Biochemist: The target is the Bacteroidota gliding motility-associated lipoprotein GldH: MRAIYSTVFMAFLIFACTEERYYENNHDFKDRIWNMEESAVFNFEIDSIEIPYQIKLNVRNTMEYPYRNLYINYQLRDSTNLMEDKLVNLKLFEAKTGKPYGDHQSDLYSHQLILQDSVFFHQKGKYKIELKQYMREMELEGIVSTGIRIEQIKN

The starting minibinder is: MKKYYRKILSILPGKDNLKIQKKYNSFEGELTEEEDKELDELIKEVEEYEKNVDLENLKKLYKKYFQ

Folding the sequences together gives this model.
């Protein structure tokens, strides 16, 4: 009876930890400046084509960021082809009040946005995501970092 | 009470809209009734414009301001 309880308890803990971070990485911008020609690059590998994945964008900004929004170009490539080339418009502040959105920690505000809610990859292997800012700034001040989080969607 | 500055600047076409956005961006203080209405109309205009922004239009805007 005690061995059965230990096995069941161990299995329950395993299921409780099924939230699956498959890939996550962030690119820190030197001096909190995102240059116009600076791509944040994220390389990852897909090992299953039978399950879907969710792709999320991370952004951290300061109160000194001067705009209410951030335009980001999102590109996804496999080894040979451009699969996605999209413009993302992330809202960082409420326009009328200037109140920041996102999760506040210290002097930073963190945002997470779904880029692709559910995607099946057509082939296993290496992939690349590139993120570029498309604001009216050669040197965009006030973005601390950007990143990519990928989760497997399991039933 | 924490101070927030209005942040309405976005990528919009036209210099006149940018001037109006800068008037209210970082403004601290109470708005008159007339200014509040003007700001509401500007925010509505910005939001409507943003529905039509795409990557190709944005690339054209970039060339206009950085060429």
């Amino acid at each position: 009876m005690r061995a059965i309880y230990s096995t069941v308890f161990m299995a329950f803990l395993i299921f409780a930890c099924t939230e699956e971070r498959y890939y996550e990485n962030n690119h820190d911008f030197k001096d909190r400046i995102w240059n116009m020609e600076e791509s944040a690059v994220f390389n990852f590998e897909i090992d299953s084509i039978e399950i879907p994945y969710q792709i999320k964008l991370n952004v951290r900004n300061t109160m000194e960021y001067p705009y209410r929004n951030l335009y980001i170009n999102y590109q996804l490539r496999d080894s040979t082809n451009l699969m996605e080339d999209k413009l993302v418009n992330l809202k960082l502040f409420e326009a009328k009040t200037g109140k920041p959105y996102g999760d506040h920690q210290s002097d930073l505000y963190s945002h997470q946005l779904i880029l692709q809610d559910s995607v099946f990859f057509h082939q296993k292997g290496k992939y690349k995501i590139e993120l570029k800012q498309y604001m009216r700034e050669m040197e965009l001040e006030g973005i601390v970092s950007t990143g990519i989080r990928i989760e497997q969607i399991k039933n | 009470m924490k101070k927030y500055y209005r942040k309405i600047l976005s990528i919009l076409p036209g210099k006149d809209n940018l001037k109006i956005q800068k008037k209210y961006n970082s403004f601290e203080g109470e708005l008159t009734e007339e200014e509040d209405k003007e700001l509401d109309e500007l925010i509505k205009e910005v939001e409507e414009y943003e529905k039509n922004v795409d990557l190709e239009n944005l690339k054209k805007l970039y060339k206009k301001y950085f060429q």

Structural biologist: All structures and binding outcomes here are computed predictions, with no affinity measurements behind them.

Biochemist: What comes of changing the binder's tyrosine 5 to lysine, isoleucine 8 to leucine and leucine 9 to valine?

Structural biologist: In this loop, Tyr5 grazes target Thr97 and Gly98, Ile8 meets target Ala95, and Leu9 contacts target Tyr67 and Arg68. The variant is a better predicted binder and becomes the working design. Leu8 lies against target Tyr67 and forms backbone hydrogen bonds with Pro66 and Arg68. That pairing may help, though no swap is isolated.

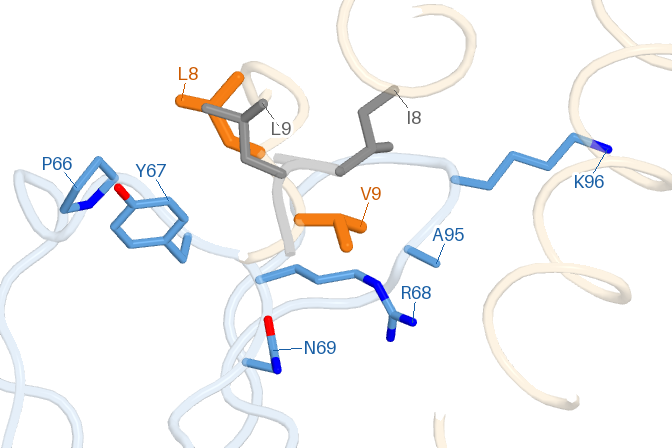
Leucine 9 to valine and isoleucine 8 to leucine, old side chains gray and new orange, with target Pro66, Tyr67 and Arg68 in blue. The close-ups each come from a single predicted structure, whose polar contacts are dashed; the discussion ignores those that don't recur across predictions.

Biochemist: And leucine 55 to lysine?

Structural biologist: Leu55, in the binder's third helix, rests on target Leu87. The swap is predicted to impair binding. Lysine reaches target Asn73 and Tyr134 and forms a salt bridge with Asp85, apparently too little to replace a hydrophobic contact.

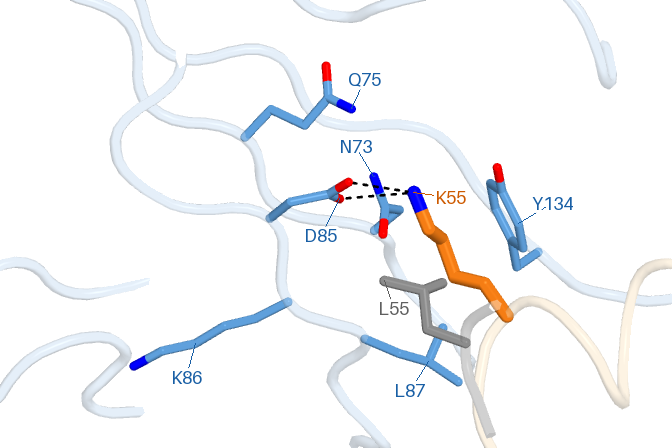
Leucine 55 to lysine, near target Asp85 and Leu87.

Biochemist: What about leucine 8 to isoleucine, valine 46 to tyrosine and leucine 55 to isoleucine?

Structural biologist: Leu8 pairs with the target backbone, second-helix Val46 brushes target Arg68, and Leu55 meets target Leu87. This is a poorer predicted binder. Ile55 adds contacts, but Tyr46 finds no steady partner and Ile8 loses the backbone pairing, a plausible cost.

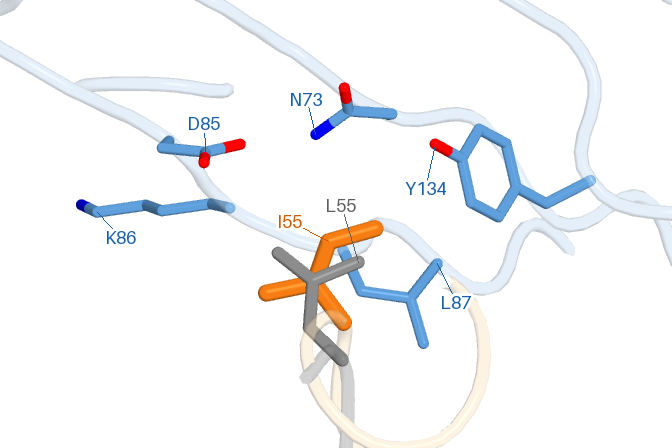
Leucine 55 to isoleucine, beside target Asn73, Leu87 and Tyr134.

Biochemist: Glutamate 50 to aspartate, leucine 55 to aspartate and phenylalanine 66 to tyrosine?

Structural biologist: Second-helix Glu50 bonds with target Arg68, Asn89 and Lys91, Leu55 touches target Leu87, and third-helix Phe66 touches target Met36. The combination is predicted to be very damaging. Asp50 keeps target Arg68 and gains Tyr71, while Tyr66 adds a hydrogen bond. Asp55 has no lasting contact, so lost hydrophobic packing may contribute.

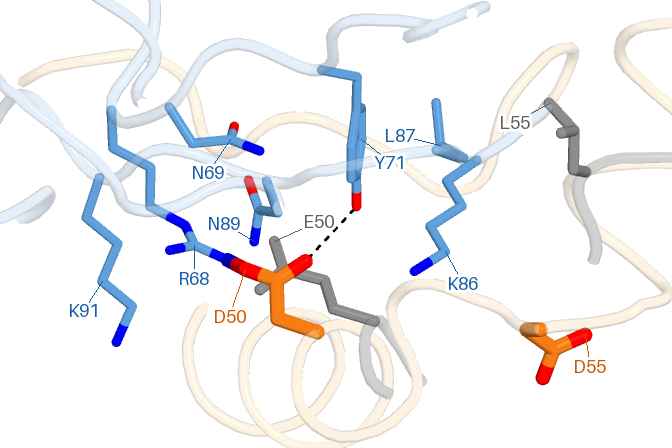
Glutamate 50 and leucine 55 to aspartate, with target Arg68, Tyr71 and Leu87.

Biochemist: How about isoleucine 11 to leucine, leucine 12 to proline and valine 53 to isoleucine?

Structural biologist: Among these loop residues, Ile11 and Leu12 skim target Arg136, Leu12 also skims target Tyr71, and Val53 has no steady partner. The swaps are predicted to improve binding and are kept. Ile53 reaches target Tyr71 and Leu87, and proline may stiffen its loop, but their contributions can't be separated.

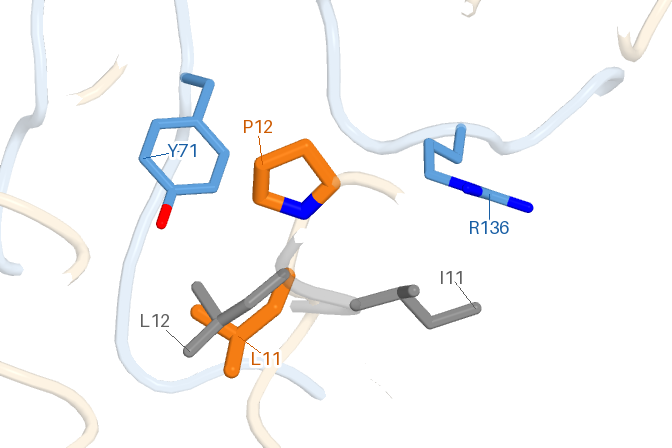
Leucine 12 to proline and isoleucine 11 to leucine, near target Tyr71 and Arg136.

Biochemist: And glutamine 21 to glutamate?

Structural biologist: Gln21, in the binder's first helix, makes no lasting target contact. This swap is predicted to be advantageous and joins the working design. Glutamate is similar in size but negative, and its new salt bridge with target Arg136 probably explains the gain.

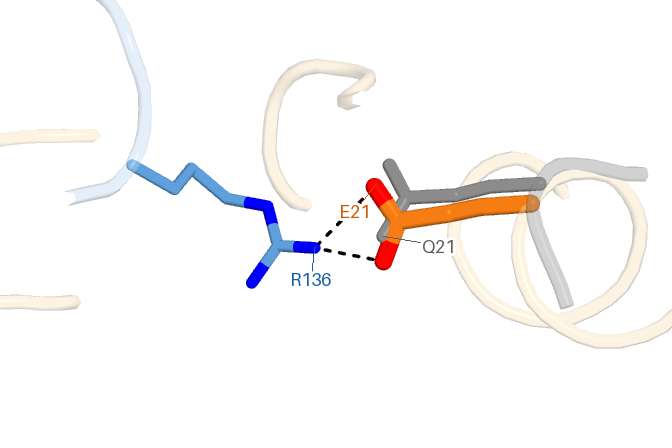
Glutamine 21 to glutamate, with target Arg136.

Biochemist: What of lysine 7 to tyrosine, valine 9 to alanine and glutamate 47 to tyrosine?

Structural biologist: Loop residue Lys7 hydrogen-bonds to the target backbone at Met63 and Tyr65, lying against Pro66, Tyr67, Arg68 and Phe93. Val9 and second-helix Glu47 graze target Arg68. The result is a much poorer predicted binder. Ala9 and Tyr47 gain packing, but Tyr7 retains only target Pro66 and Tyr67, and binder Leu8 loses a backbone bond, suggesting a dislodged loop.

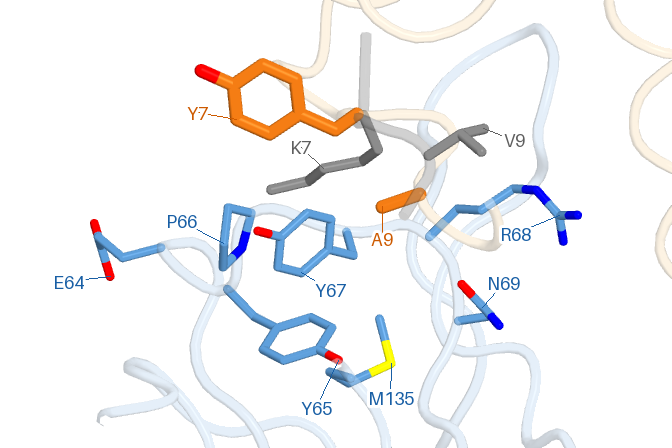
Lysine 7 to tyrosine and valine 9 to alanine, beside target Pro66 and Tyr67.

Biochemist: Lysine 5 to tyrosine, lysine 7 to asparagine and aspartate 40 to tyrosine?

Structural biologist: Lys5 brushes target Thr97, Lys7 occupies the pocket by target Phe93, and second-helix Asp40 pairs with target Lys96. These swaps are predicted to impair binding greatly. Tyr5 stays peripheral, Asn7 loses the bond to target Met63, and Tyr40 forfeits the salt bridge. Either loss could matter.

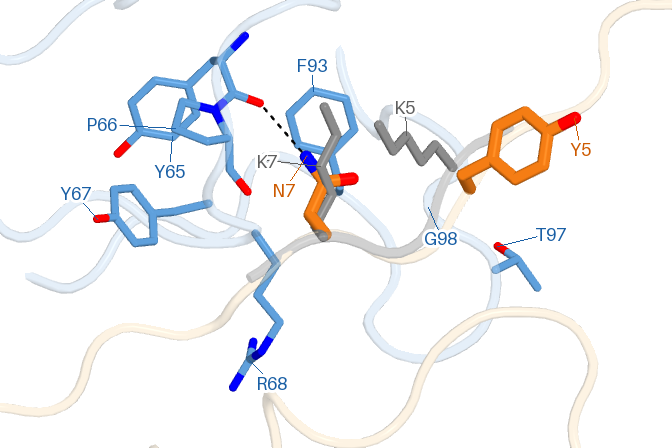
Lysine 7 to asparagine and lysine 5 to tyrosine, near target Tyr65, Phe93 and Thr97.

Biochemist: What about lysine 5 to arginine, leucine 8 to valine and leucine 18 to tryptophan?

Structural biologist: Lys5 skims target Thr97, Leu8 pairs with the target backbone, and first-helix Leu18 grazes target Arg136. The set is predicted to be highly damaging. Yet Arg5 changes little, Val8 keeps the pairing, and Trp18 leans on target Arg136. Binder Tyr62 and Tyr65 lose some packing, but the contacts offer no clear explanation.

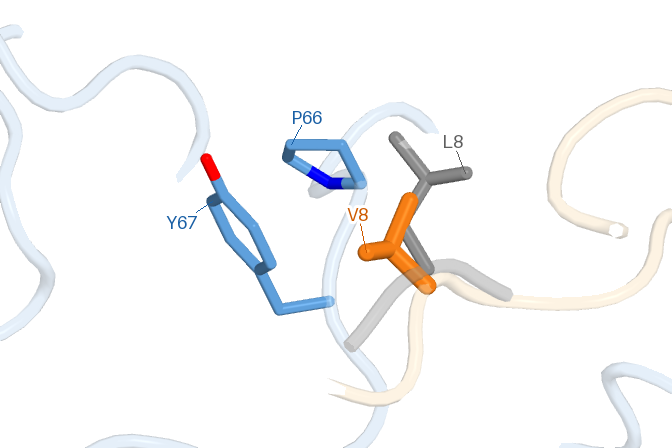
Leucine 8 to valine, beside target Pro66 and Tyr67.

Biochemist: And leucine 55 to alanine?

Structural biologist: Leu55 now spans Asp85, Lys86 and Leu87 on a target strand. Alanine gives a far poorer predicted binder. It touches only Asp85, presumably being too short to cover the hydrophobic patch.

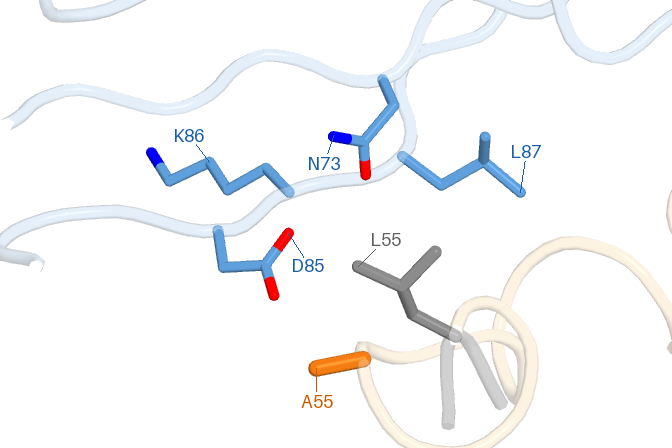
Leucine 55 to alanine, with target Asp85, Lys86 and Leu87.

Biochemist: Lysine 7 to arginine, leucine 18 to serine and glutamate 21 to lysine?

Structural biologist: Lys7 sits in its pocket, while Leu18 brushes target Arg136 and Glu21 pairs with it. The variant is predicted to impair binding severely. Arg7 preserves the pocket contacts, but Ser18 and Lys21 hold nothing steadily. Reversing the charge near the target's arginine is a likely contributor.

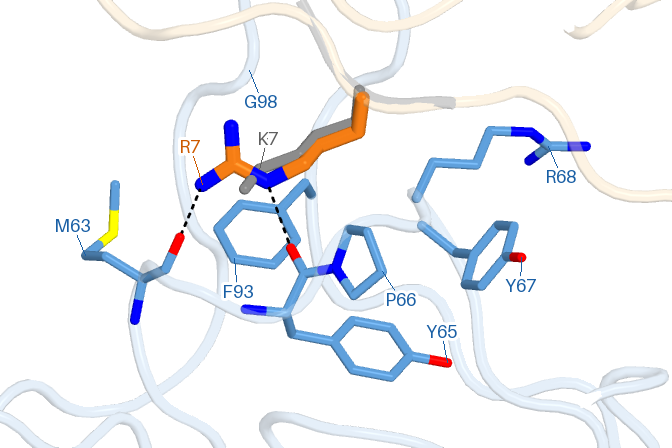
Lysine 7 to arginine, among target Met63, Tyr65 and Phe93.

Biochemist: How does leucine 58 to methionine fare?

Structural biologist: Third-helix Leu58 nestles against target Leu87 and Tyr134. The swap is predicted to be damaging. Methionine keeps both partners, so the cause is unclear, though its greater flexibility may carry a cost.

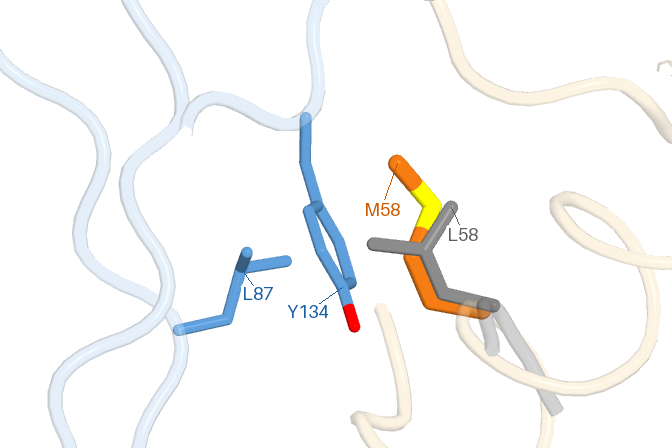
Leucine 58 to methionine, beside target Leu87 and Tyr134.

Biochemist: And glutamate 21 to serine?

Structural biologist: Glu21 holds the salt bridge to target Arg136. The variant is a much poorer predicted binder. Serine has no stable contact, and although binder Asp16 takes up that arginine, the position of the negative charge seems to matter.

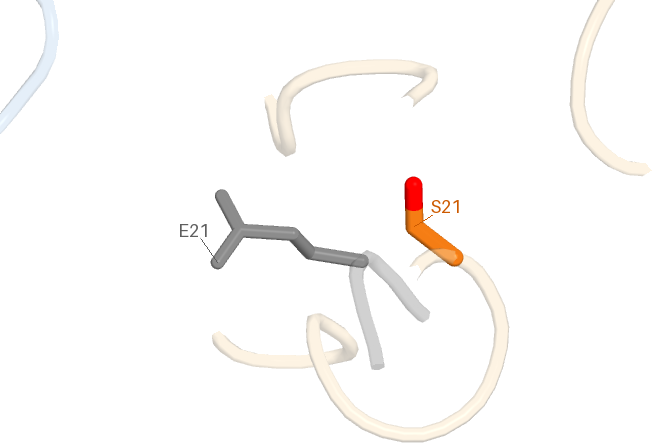
Glutamate 21 to serine, with the old binder overlaid on the new pose and no target residue near enough to draw.

Biochemist: What about leucine 11 to tyrosine?

Structural biologist: Leu11 hydrogen-bonds through its backbone to target Arg136. Tyrosine is predicted to impair binding. That bond survives, but binder Ile53 slips off target Tyr71, so the larger ring may disturb nearby packing.

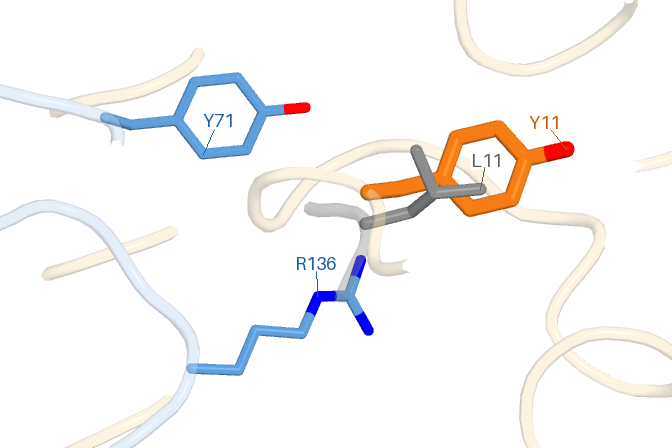
Leucine 11 to tyrosine, near target Tyr71 and Arg136.

Biochemist: And lysine 7 to histidine?

Structural biologist: Lys7 bonds to target Met63 and Tyr65 from within its pocket. Histidine is predicted to improve binding and is carried forward. It gives up both bonds, keeps the packing and adds target Gly98, while binder Tyr24 settles against target Arg68. A compact ring may fit well without the cost of burying a charge.

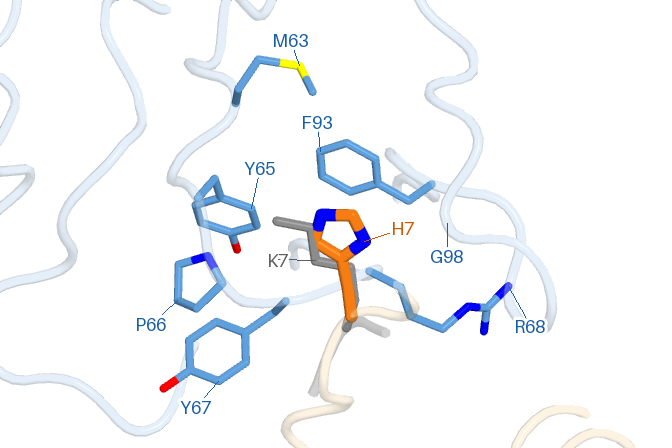
Lysine 7 to histidine, among target Tyr67, Phe93 and Gly98.

Biochemist: Histidine 7 to lysine, leucine 55 to phenylalanine and leucine 58 to methionine?

Structural biologist: His7 fills the pocket, and both leucines touch target Leu87. This makes a poorer predicted binder. Lys7 regains its hydrogen bonds, and Phe55 and Met58 reach target Tyr134. Lysine and methionine are each disfavored in single-swap comparisons, so phenylalanine's share is uncertain.

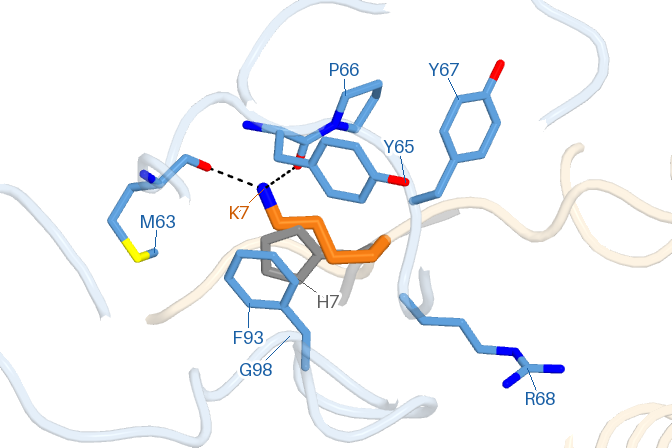
Histidine 7 to lysine, with target Met63, Tyr65 and Gly98.

Biochemist: What does leucine 55 to phenylalanine do alone?

Structural biologist: Leu55 covers target Asp85 through Leu87. The swap is predicted to be damaging. The ring adds target Asn73 and Tyr134, but binder Leu58 loses target Leu87, which suggests crowding.

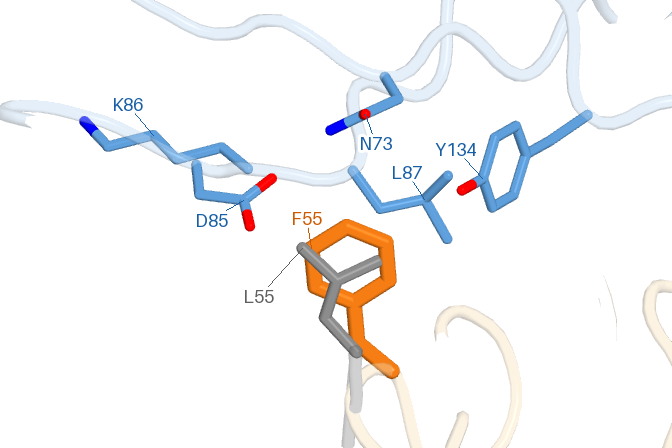
Leucine 55 to phenylalanine, near target Asn73, Leu87 and Tyr134.

Biochemist: And histidine 7 to lysine, leucine 55 to phenylalanine and leucine 61 to lysine?

Structural biologist: His7 occupies the pocket, Leu55 covers the target strand, and third-helix Leu61 has no steady target partner. Together the swaps are predicted to impair binding. Lys7 recovers its bonds, Phe55 spreads further, and Lys61 remains unengaged. The first two swaps, each unfavorable alone, could account for it.

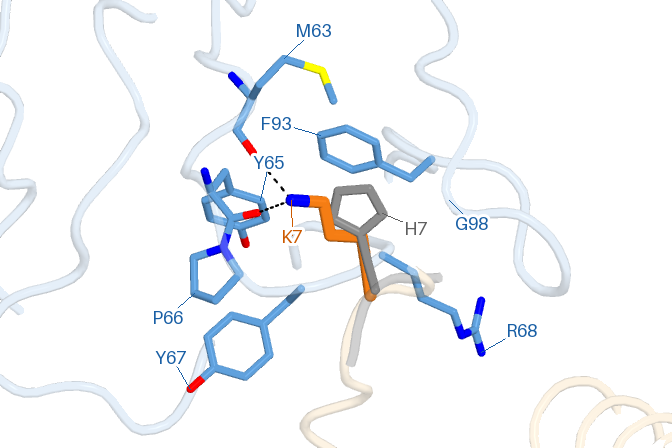
Histidine 7 to lysine, beside target Tyr65, Arg68 and Phe93.

Biochemist: Which design comes out best?

Structural biologist: The working design with His7, a far better predicted binder than the start, with a confidently modelled interface: MKKYKRHLVSLPPGKDNLKIEKKYNSFEGELTEEEDKELDELIKEVEEYEKNIDLENLKKLYKKYFQ

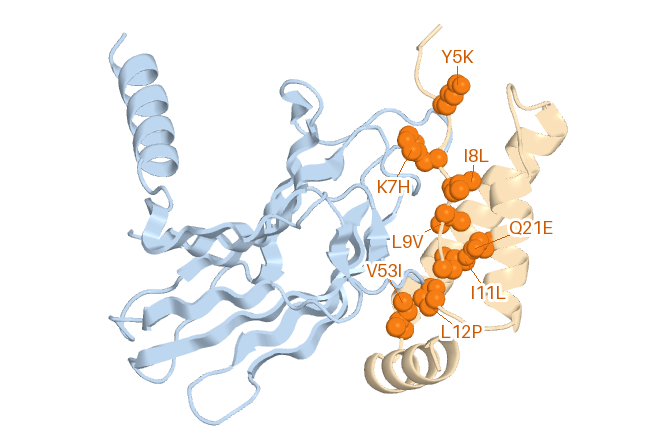
The final complex, with the target pale blue, the binder pale orange and side chains that differ from the start as orange spheres.

Biochemist: So what does this target want from a binder?

Structural biologist: The predictions favor a closely fitted loop, with histidine at 7 in the pocket by target Phe93 and leucine at 8 pairing its backbone with target Pro66 and Arg68. They favor acids facing the target's basic residues, most clearly Glu21 opposite target Arg136. The best design also retains Asp36 and Asp40 by target Lys96, and Glu50 by target Lys91.

Around target Leu87, the preferred side chains are leucines at 55 and 58, accompanied by Ile53. The binder's aromatic Tyr62, Tyr65 and Phe66 cover the region around target Arg136, though none is varied alone.

The predictions argue against losing the acid at 21, putting charged, tiny or aromatic residues at 55, and using methionine at 58 or tyrosine at 11. Fit appears to count for more than extra contacts.